Mutating a nanobody against PqqD

Our target is coenzyme PQQ synthesis protein D (PqqD) from Zetaproteobacteria.

Here is its sequence: MALNMSDVVRRNPEIVHSDMDGETVMMSVNEGSYYGLNGVGSQIWELLEQEMSVDAICTELLGHFDVEEEQCRSEVLTFLEEMATSNVIEIA

And here is the starting nanobody, numbered sequentially like the target: EVQLVESGGGLVQPGRSLTLSCAASGFAISDSHMGWYRQAPGKQRELVAAIAKFMTYYADSVKGRFTISRDNAKNSIYLQMNSLRPEDTALYYCARGTGPIAGLIADVWGQGTQVTVSS

Computed backbone of the complex, before any changes:
């Protein structure tokens, strides 16, 4: 699933999650699938407590990490597309 | 030129642990989705764990017992298998793939390493 910087994403409300020492454990009740997020993935999940555009997520991460802007955009897009394809997040 | 080589299988008693390793060559695992599959005799090959840059997946049957990890410096992935059960007996395959990590579509396979859990 392809995302653009202007797309707004949100957590799928059917995902049950728990934060454990900087990592996120998630379960899809409908699919019985178990997922883990670590590092930047967990931080993005925390940002999505409220829905956000991809661009806004990148802006937040650039403020917290010493990373090239283009690298940040590429990695964030790839990660969010994976989460959307796994039905962990939704396009609003 | 692209190869995956599994190691670490063996015969163990129920309740014990094993660590499987998969060394990749010909590509960088940091740019790929990787996974562990298993195939028991007479059964279809099933995905048990997968790993992407920031996300991991585990099948329900192995949750809490198996852990997938990656070492980019060694270009390798691992599967730590704890609390092994006879039902975990299978040929375990390392794979590279695409698509969602919960439904990884493998395009490169290793030859497999046998894990046998028996008293």
């Amino acid at each position: 699933m392809a995302l653009n910087m202007s797309d707004v994403v949100r957590r799928n409300p059917e995902i049950v999650h728990s934060d454990m020492d900087g990592e996120t454990v998630m379960m899809s009740v409908n699919e019985g699938s178990y997922y883990g997020l670590n590092g930047v993935g967990s931080q993005i999940w925390e940002l999505l407590e409220q829905e956000m555009s991809v661009d806004a997520i990148c802006t937040e991460l650039l403020g917290h990490f010493d990373v090239e802007e283009e690298q940040c955009r590429s990695e964030v897009l790839t990660f969010l597309e994976e989460m959307a394809t796994s039905n962990v997040i939704e396009i609003a | 030129e692209v190869q995956l080589v599994e190691s670490g299988g063996g015969l163990v008693q129920p309740g014990r642990s094993l660590t499987l390793s998969c060394a990749a060559s010909g590509f960088a695992i940091s740019d790929s989705h990787m996974g562990w599959y298993r195939q028991a005799p007479g059964k279809q090959r099933e995905l048990v764990a997968a790993i992407a840059k920031f996300m991991t997946y585990y099948a329900d049957s192995v949750k809490g017992r198996f852990t997938i990890s990656r070492d980019n410096a060694k270009n390798s992935i691992y599967l730590q298998m704890n609390s092994l059960r006879p039902e975990d007996t299978a040929l375990y395959y390392c794979a590279r793939g695409t698509g969602p990590i919960a439904g990884l579509i493998a395009d490169v396979w290793g030859q497999g390493t046998q894990v046998t859990v028996s008293s």

Every structure and outcome we discuss comes from computation, with no measured affinities behind it.

We begin in the binder's CDR2, where the K53H variant is predicted to be a weaker binder than the starting design, our incumbent. K53 forms a salt bridge with target E75, while the histidine version cannot be placed reliably on the target. Histidine is shorter and mostly uncharged, so it is probably a poor partner for that glutamate.

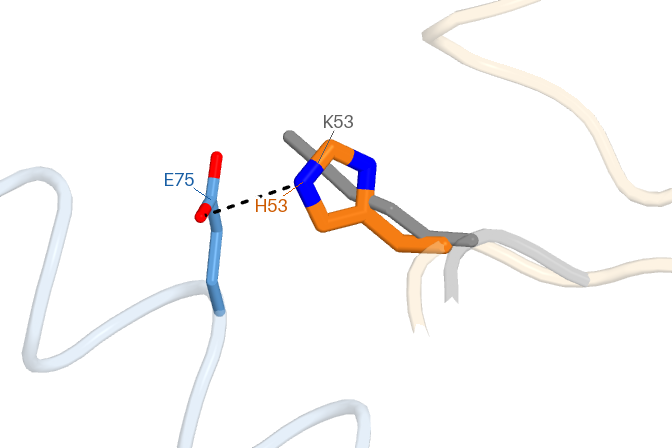
K53H beside target E75, with the old side chain in gray, the new one in orange and target residues in blue. Throughout, dashed lines are the polar contacts of just the one model drawn; the description keeps to bonds found in a majority of the models.

Upon A102L, in CDR3, the complex is predicted to form far less readily. The alanine rests against target Y35, and with leucine no dependable binding arrangement emerges. A bulky, branched hydrocarbon may be the wrong shape for the space beside that ring.

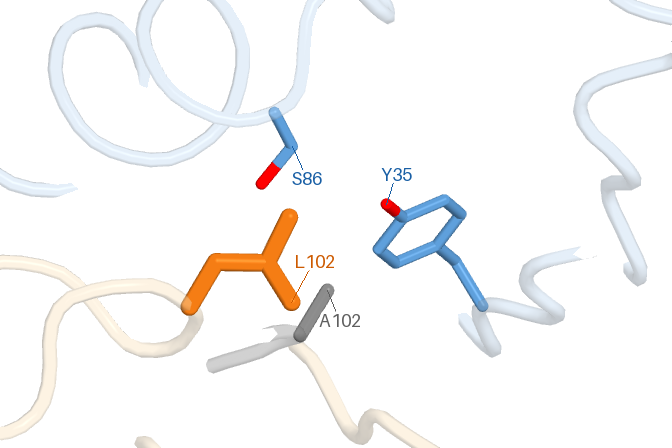
A102L with target Y35 and S86.

Now to CDR1, where predicted affinity for the H33K variant goes up. The histidine only grazes target E82, whereas lysine makes a salt bridge with it. A longer, positively charged side chain seems well suited to reaching this acidic spot on a target helix. This candidate becomes the incumbent, and we carry K33 forward.

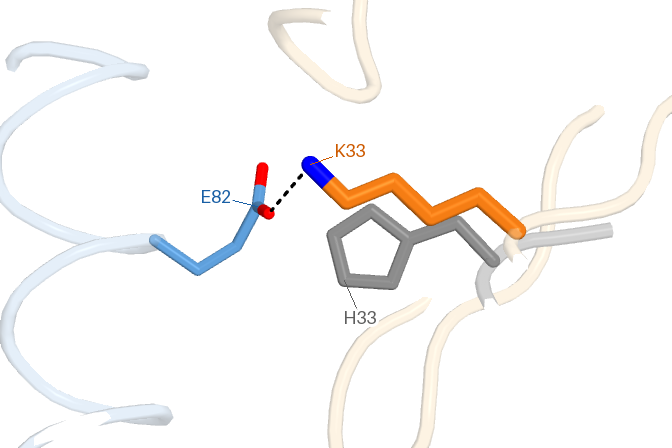
H33K beside target E82.

I101K, when placed in the incumbent, shifts predicted binding very unfavorably. This CDR3 isoleucine lies against target Y35 and E82, and its backbone donates a hydrogen bond to E82. The lysine variant has no trustworthy placement. You might expect another positive charge to suit the glutamate, but the isoleucine's nonpolar packing appears to matter more.

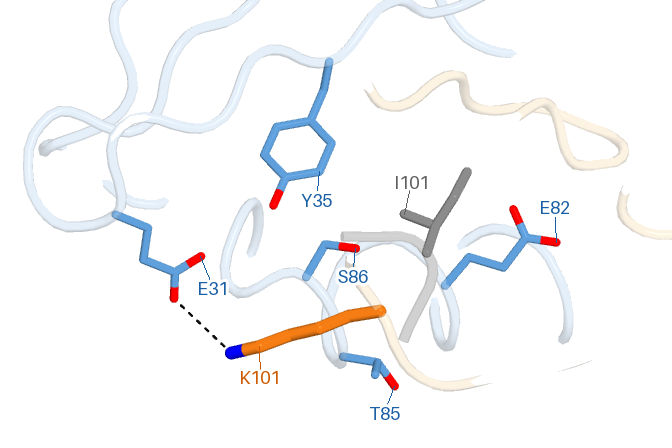
I101K among target Y35, E82, T85 and S86.

Bearing the I29V mutation, the binder is predicted to hold the target with about the same strength. Neither residue at this CDR1 position keeps up a contact with the target, which may be why trimming it matters little. Elsewhere, binder K53 gains a backbone hydrogen bond to target N38, without evident benefit. We keep I29.

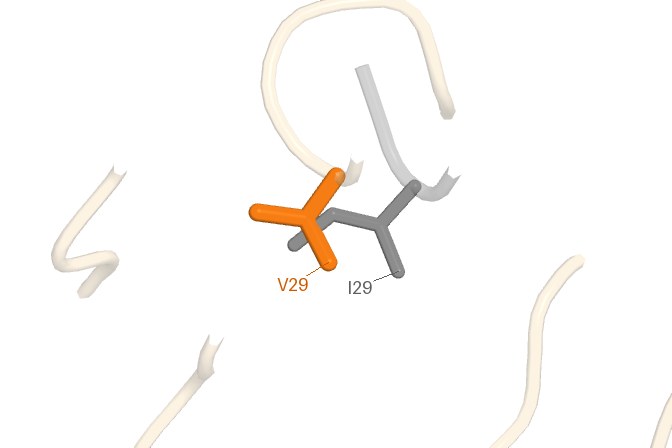
I29V, with no target residue near enough to be drawn.

The predicted consequence of I101H is greatly weakened binding. Where isoleucine sits against target Y35 and E82, histidine leaves the complex too uncertain to read. A flat, polar ring is presumably a poor substitute for a branched hydrocarbon at this spot.

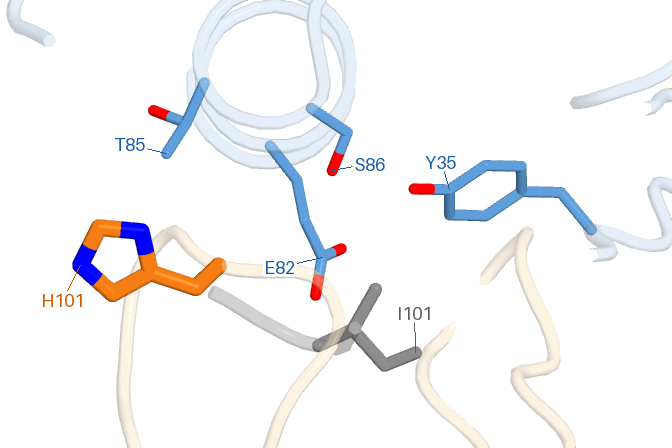
I101H with target Y35, E82, T85 and S86.

Back in CDR2, the F54Y candidate is about level with the incumbent in predicted binding. F54 makes a main-chain hydrogen bond with the backbone of target N38 and leans on target F79. Tyrosine keeps both, and adds packing against target V40 and a hydrogen bond to target E75. The shared ring probably does the essential work, and the contacts don't explain why the additions bring no gain. F54 stays.

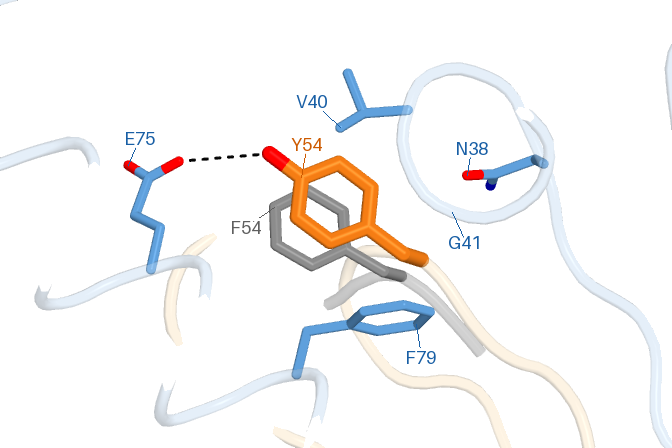
F54Y with target N38, V40, E75 and F79.

Upon Y58K, the complex is expected to form about as readily as before. That is a big change in chemistry, but this CDR2 residue holds target Y34 through a hydrogen bond between backbones, and lysine makes it too. The side chain appears to be secondary here. With nothing gained, we keep Y58.

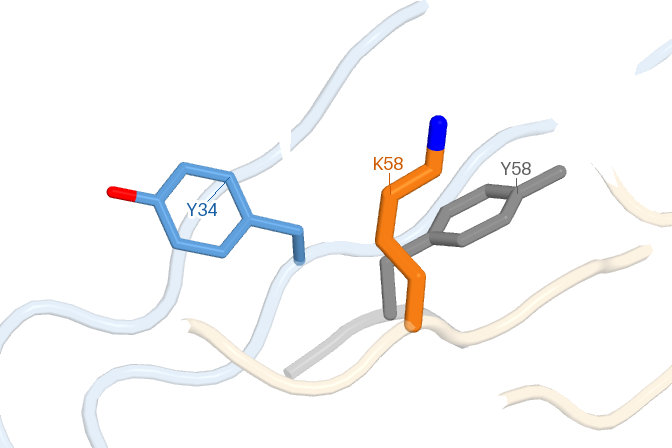
Y58K beside target Y34.

One residue earlier, predicted affinity for the Y57L variant goes down sharply. Binder Y57 packs against target Y35, and the leucine candidate finds no convincing fit. Leucine is hydrophobic but has no broad, flat face, which suggests that contact between aromatic rings is what counts at this position.

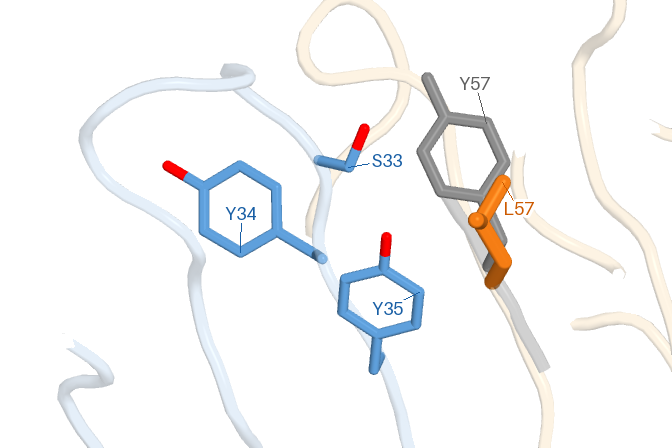
Y57L with target S33, Y34 and Y35.

Putting F54G into the incumbent shifts modelled binding far in the unfavorable direction. Phenylalanine provides packing on target F79 and a backbone bond to target N38, while with glycine we cannot say where the binder sits. Removing the ring takes away a hydrophobic surface and may also loosen the loop.

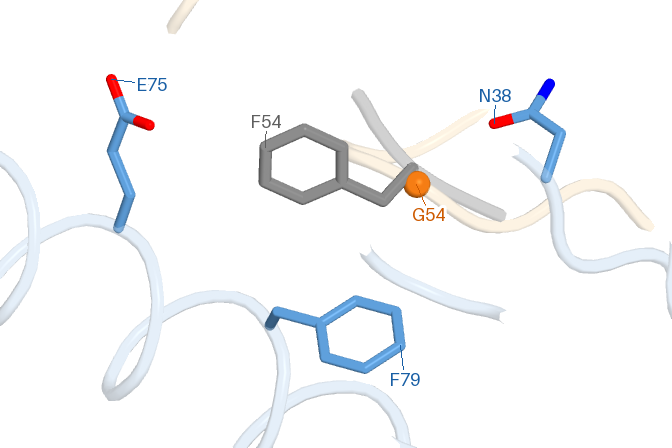
F54G with target N38, E75 and F79.

With the M55Q mutation, the binder is predicted to bind much less strongly. This CDR2 methionine nestles between Y35 and L37 on a target strand and E82 on a target helix. The glutamine version yields no reliable complex. The two side chains are similar in size, so the likely trouble is a polar amide in a largely greasy space.

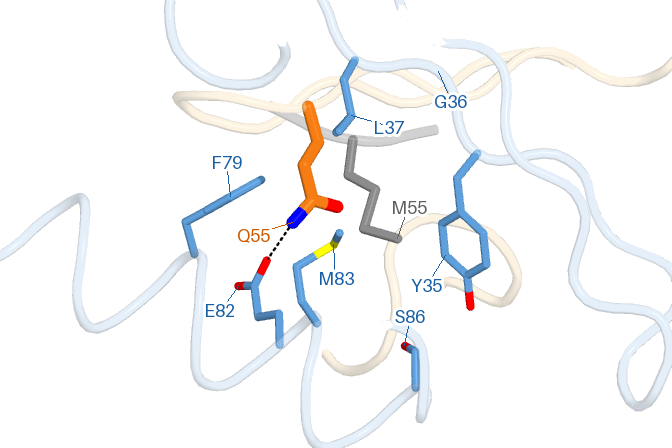
M55Q among target Y35, L37, F79, E82 and M83.

The computed consequence of F54T is much weaker binding. Phenylalanine's contacts with target N38 and F79 give way to an arrangement we cannot trust. Threonine lacks glycine's flexibility, so the missing ring is the simpler explanation for both results.

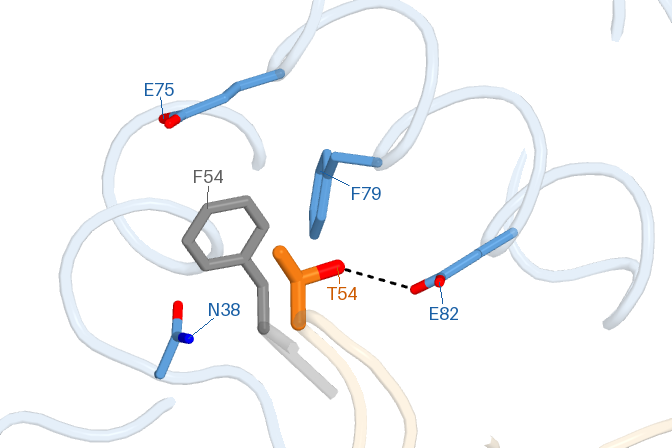
F54T with target N38, E75, F79 and E82.

Returning to CDR3, the A102N variant is predicted to be a stronger binder than the incumbent. Alanine simply touches target Y35, whereas asparagine keeps that packing and adds a hydrogen bond to the same tyrosine. Recall that leucine, of similar size, fares badly here, so the benefit plausibly comes from the flat, polar amide. The new incumbent carries K33 and N102.

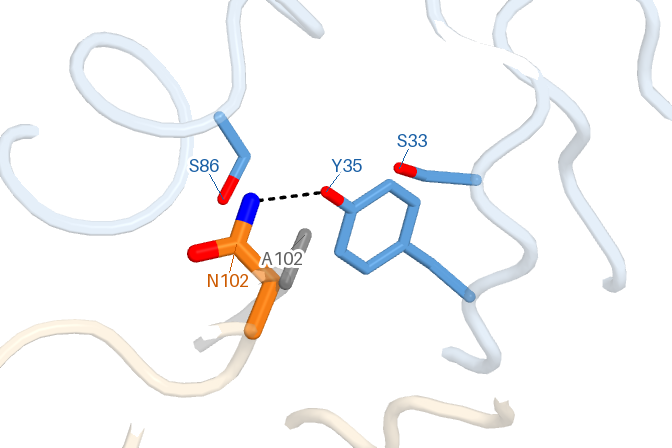
A102N with target S33, Y35 and S86.

Upon T56S, in CDR2, the modelled complex forms more readily. Both residues pair their backbone with that of target G36. Serine actually gives up threonine's additional hydrogen bond to the G36 backbone, while neighboring binder M55 regains packing against target E82, a contact seen in earlier designs. Perhaps dropping the methyl group lets this stretch settle better, though the contacts alone don't establish that. S56 joins K33 and N102 in the incumbent.

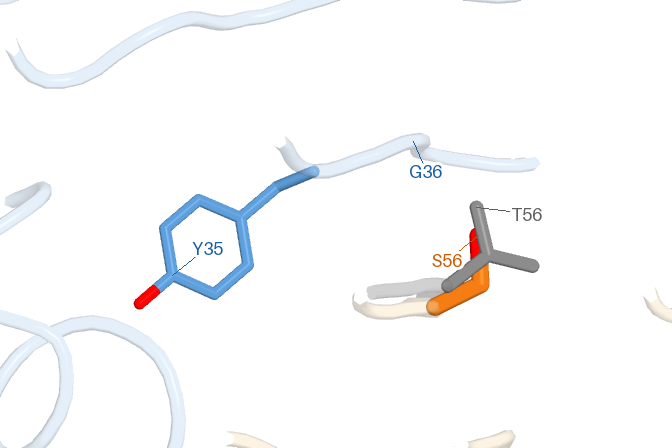
T56S beside target Y35 and G36.

Predicted affinity for the I101T variant falls steeply. Threonine makes a hydrogen bond to target E82, but lacks isoleucine's packing against target Y35 and E82. The loss also spreads: binder M55, P100 and N102 stop packing against target M83, T85 and Y35, respectively. We can infer that the larger, nonpolar isoleucine helps seat the residues around it.

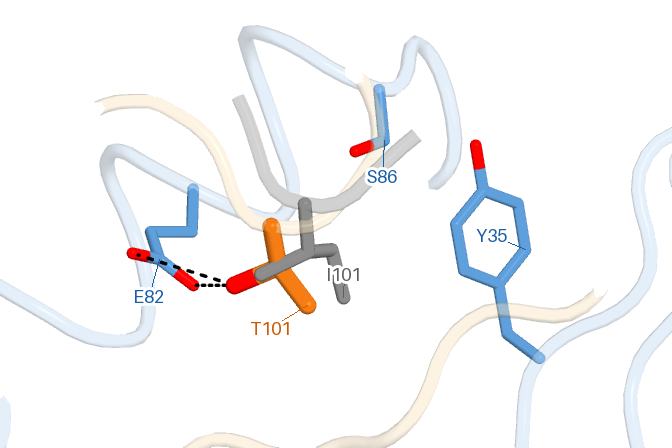
I101T with target Y35, E82 and S86.

F54H, introduced into the incumbent, gives a large unfavorable shift in predicted binding. In this background F54 lies against target N38, V40, E75 and F79. Histidine keeps the backbone bond and all that packing except with E75, and even adds a hydrogen bond to N38. Nearby, binder K53 stops packing against target E75, and binder M55 trades target F79 for V88. A smaller, more polar ring seems to support this patch less well, even while touching much of it.

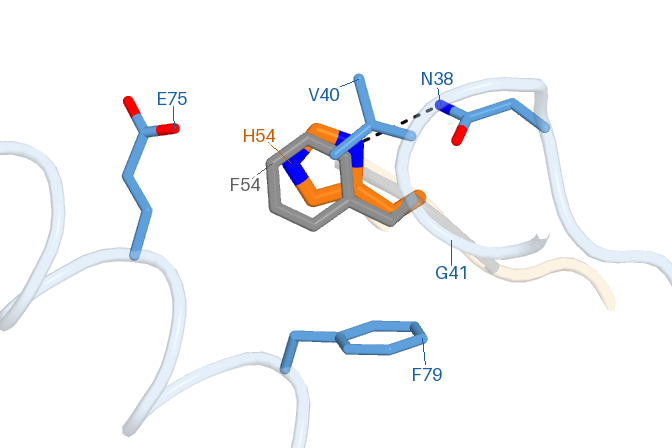
F54H with target N38, V40, E75 and F79.

Carrying F54S, the binder is expected to bind the target far less strongly. Serine retains the backbone bond to target N38 and some contact with F79, but no longer packs against N38, V40 or E75. Binder K53 loses its backbone bond to target N38 and its packing on E75, and binder M55 comes away from target F79. Backbone pairing apparently cannot make up for the absence of a large ring.

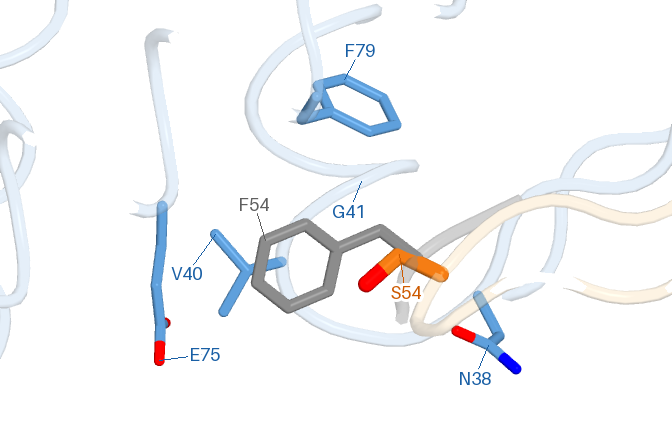
F54S with target N38, V40, E75 and F79.

For N102P, the predicted consequence is weakened binding. Asparagine both packs against target Y35 and hydrogen bonds to it, while proline merely brushes target Y35, E82 and S86. Proline has no polar side chain to make that bond, and its rigid ring may also reshape the loop. We keep N102.

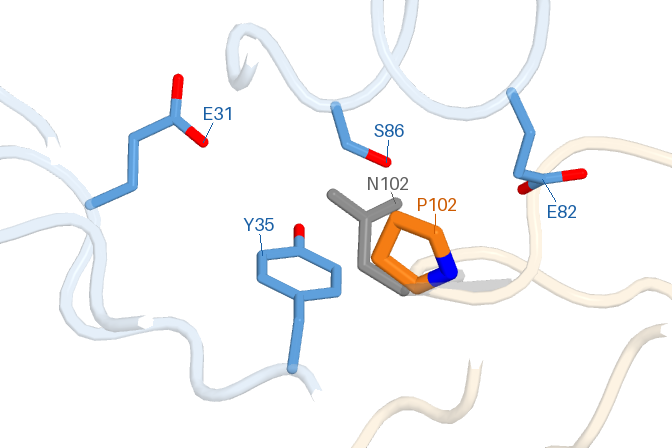
N102P with target Y35, E82 and S86.

So the best design overall combines H33K, T56S and A102N. It is predicted to bind far better than the starting nanobody, with moderate confidence in its modelled interface.

Here is its sequence: EVQLVESGGGLVQPGRSLTLSCAASGFAISDSKMGWYRQAPGKQRELVAAIAKFMSYYADSVKGRFTISRDNAKNSIYLQMNSLRPEDTALYYCARGTGPINGLIADVWGQGTQVTVSS

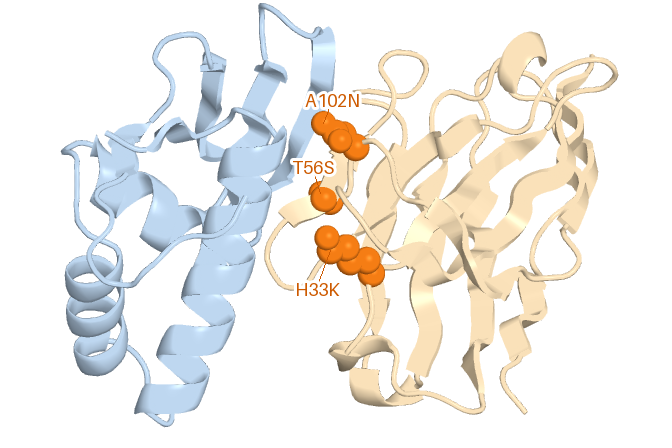
The whole final complex, with the target in pale blue, the binder in pale orange, and the side chains introduced by H33K, T56S and A102N as orange spheres.

What, then, does this target want from a binder? The predictions favor a CDR2 that runs along the target's strand and the loop after it, with binder positions 58, 56 and 54 pairing their backbones with target Y34, G36 and N38. Along that stretch, serine is preferred to threonine at 56, and 58 accepts lysine about as well as tyrosine.

Around that pairing, the predictions favor substantial hydrophobic side chains. They call for phenylalanine or tyrosine at binder position 54 against target F79, methionine at 55 between the target's strand and helix, tyrosine at 57 against target Y35, and isoleucine at 101 against target Y35 and E82. They also favor well-placed polar partners: lysines at 33 and 53 for salt bridges with target E82 and E75, and asparagine at 102 for a hydrogen bond to target Y35.

What they disfavor in the binder is a small residue or histidine at 54, glutamine at 55, polar or charged replacements at 101, leucine at 57 or 102, proline at 102, and histidine in place of either of those lysines. An added hydrogen bond accompanies a predicted gain at 102, where packing is preserved, but at 54 it does not compensate for giving up the large hydrophobic ring.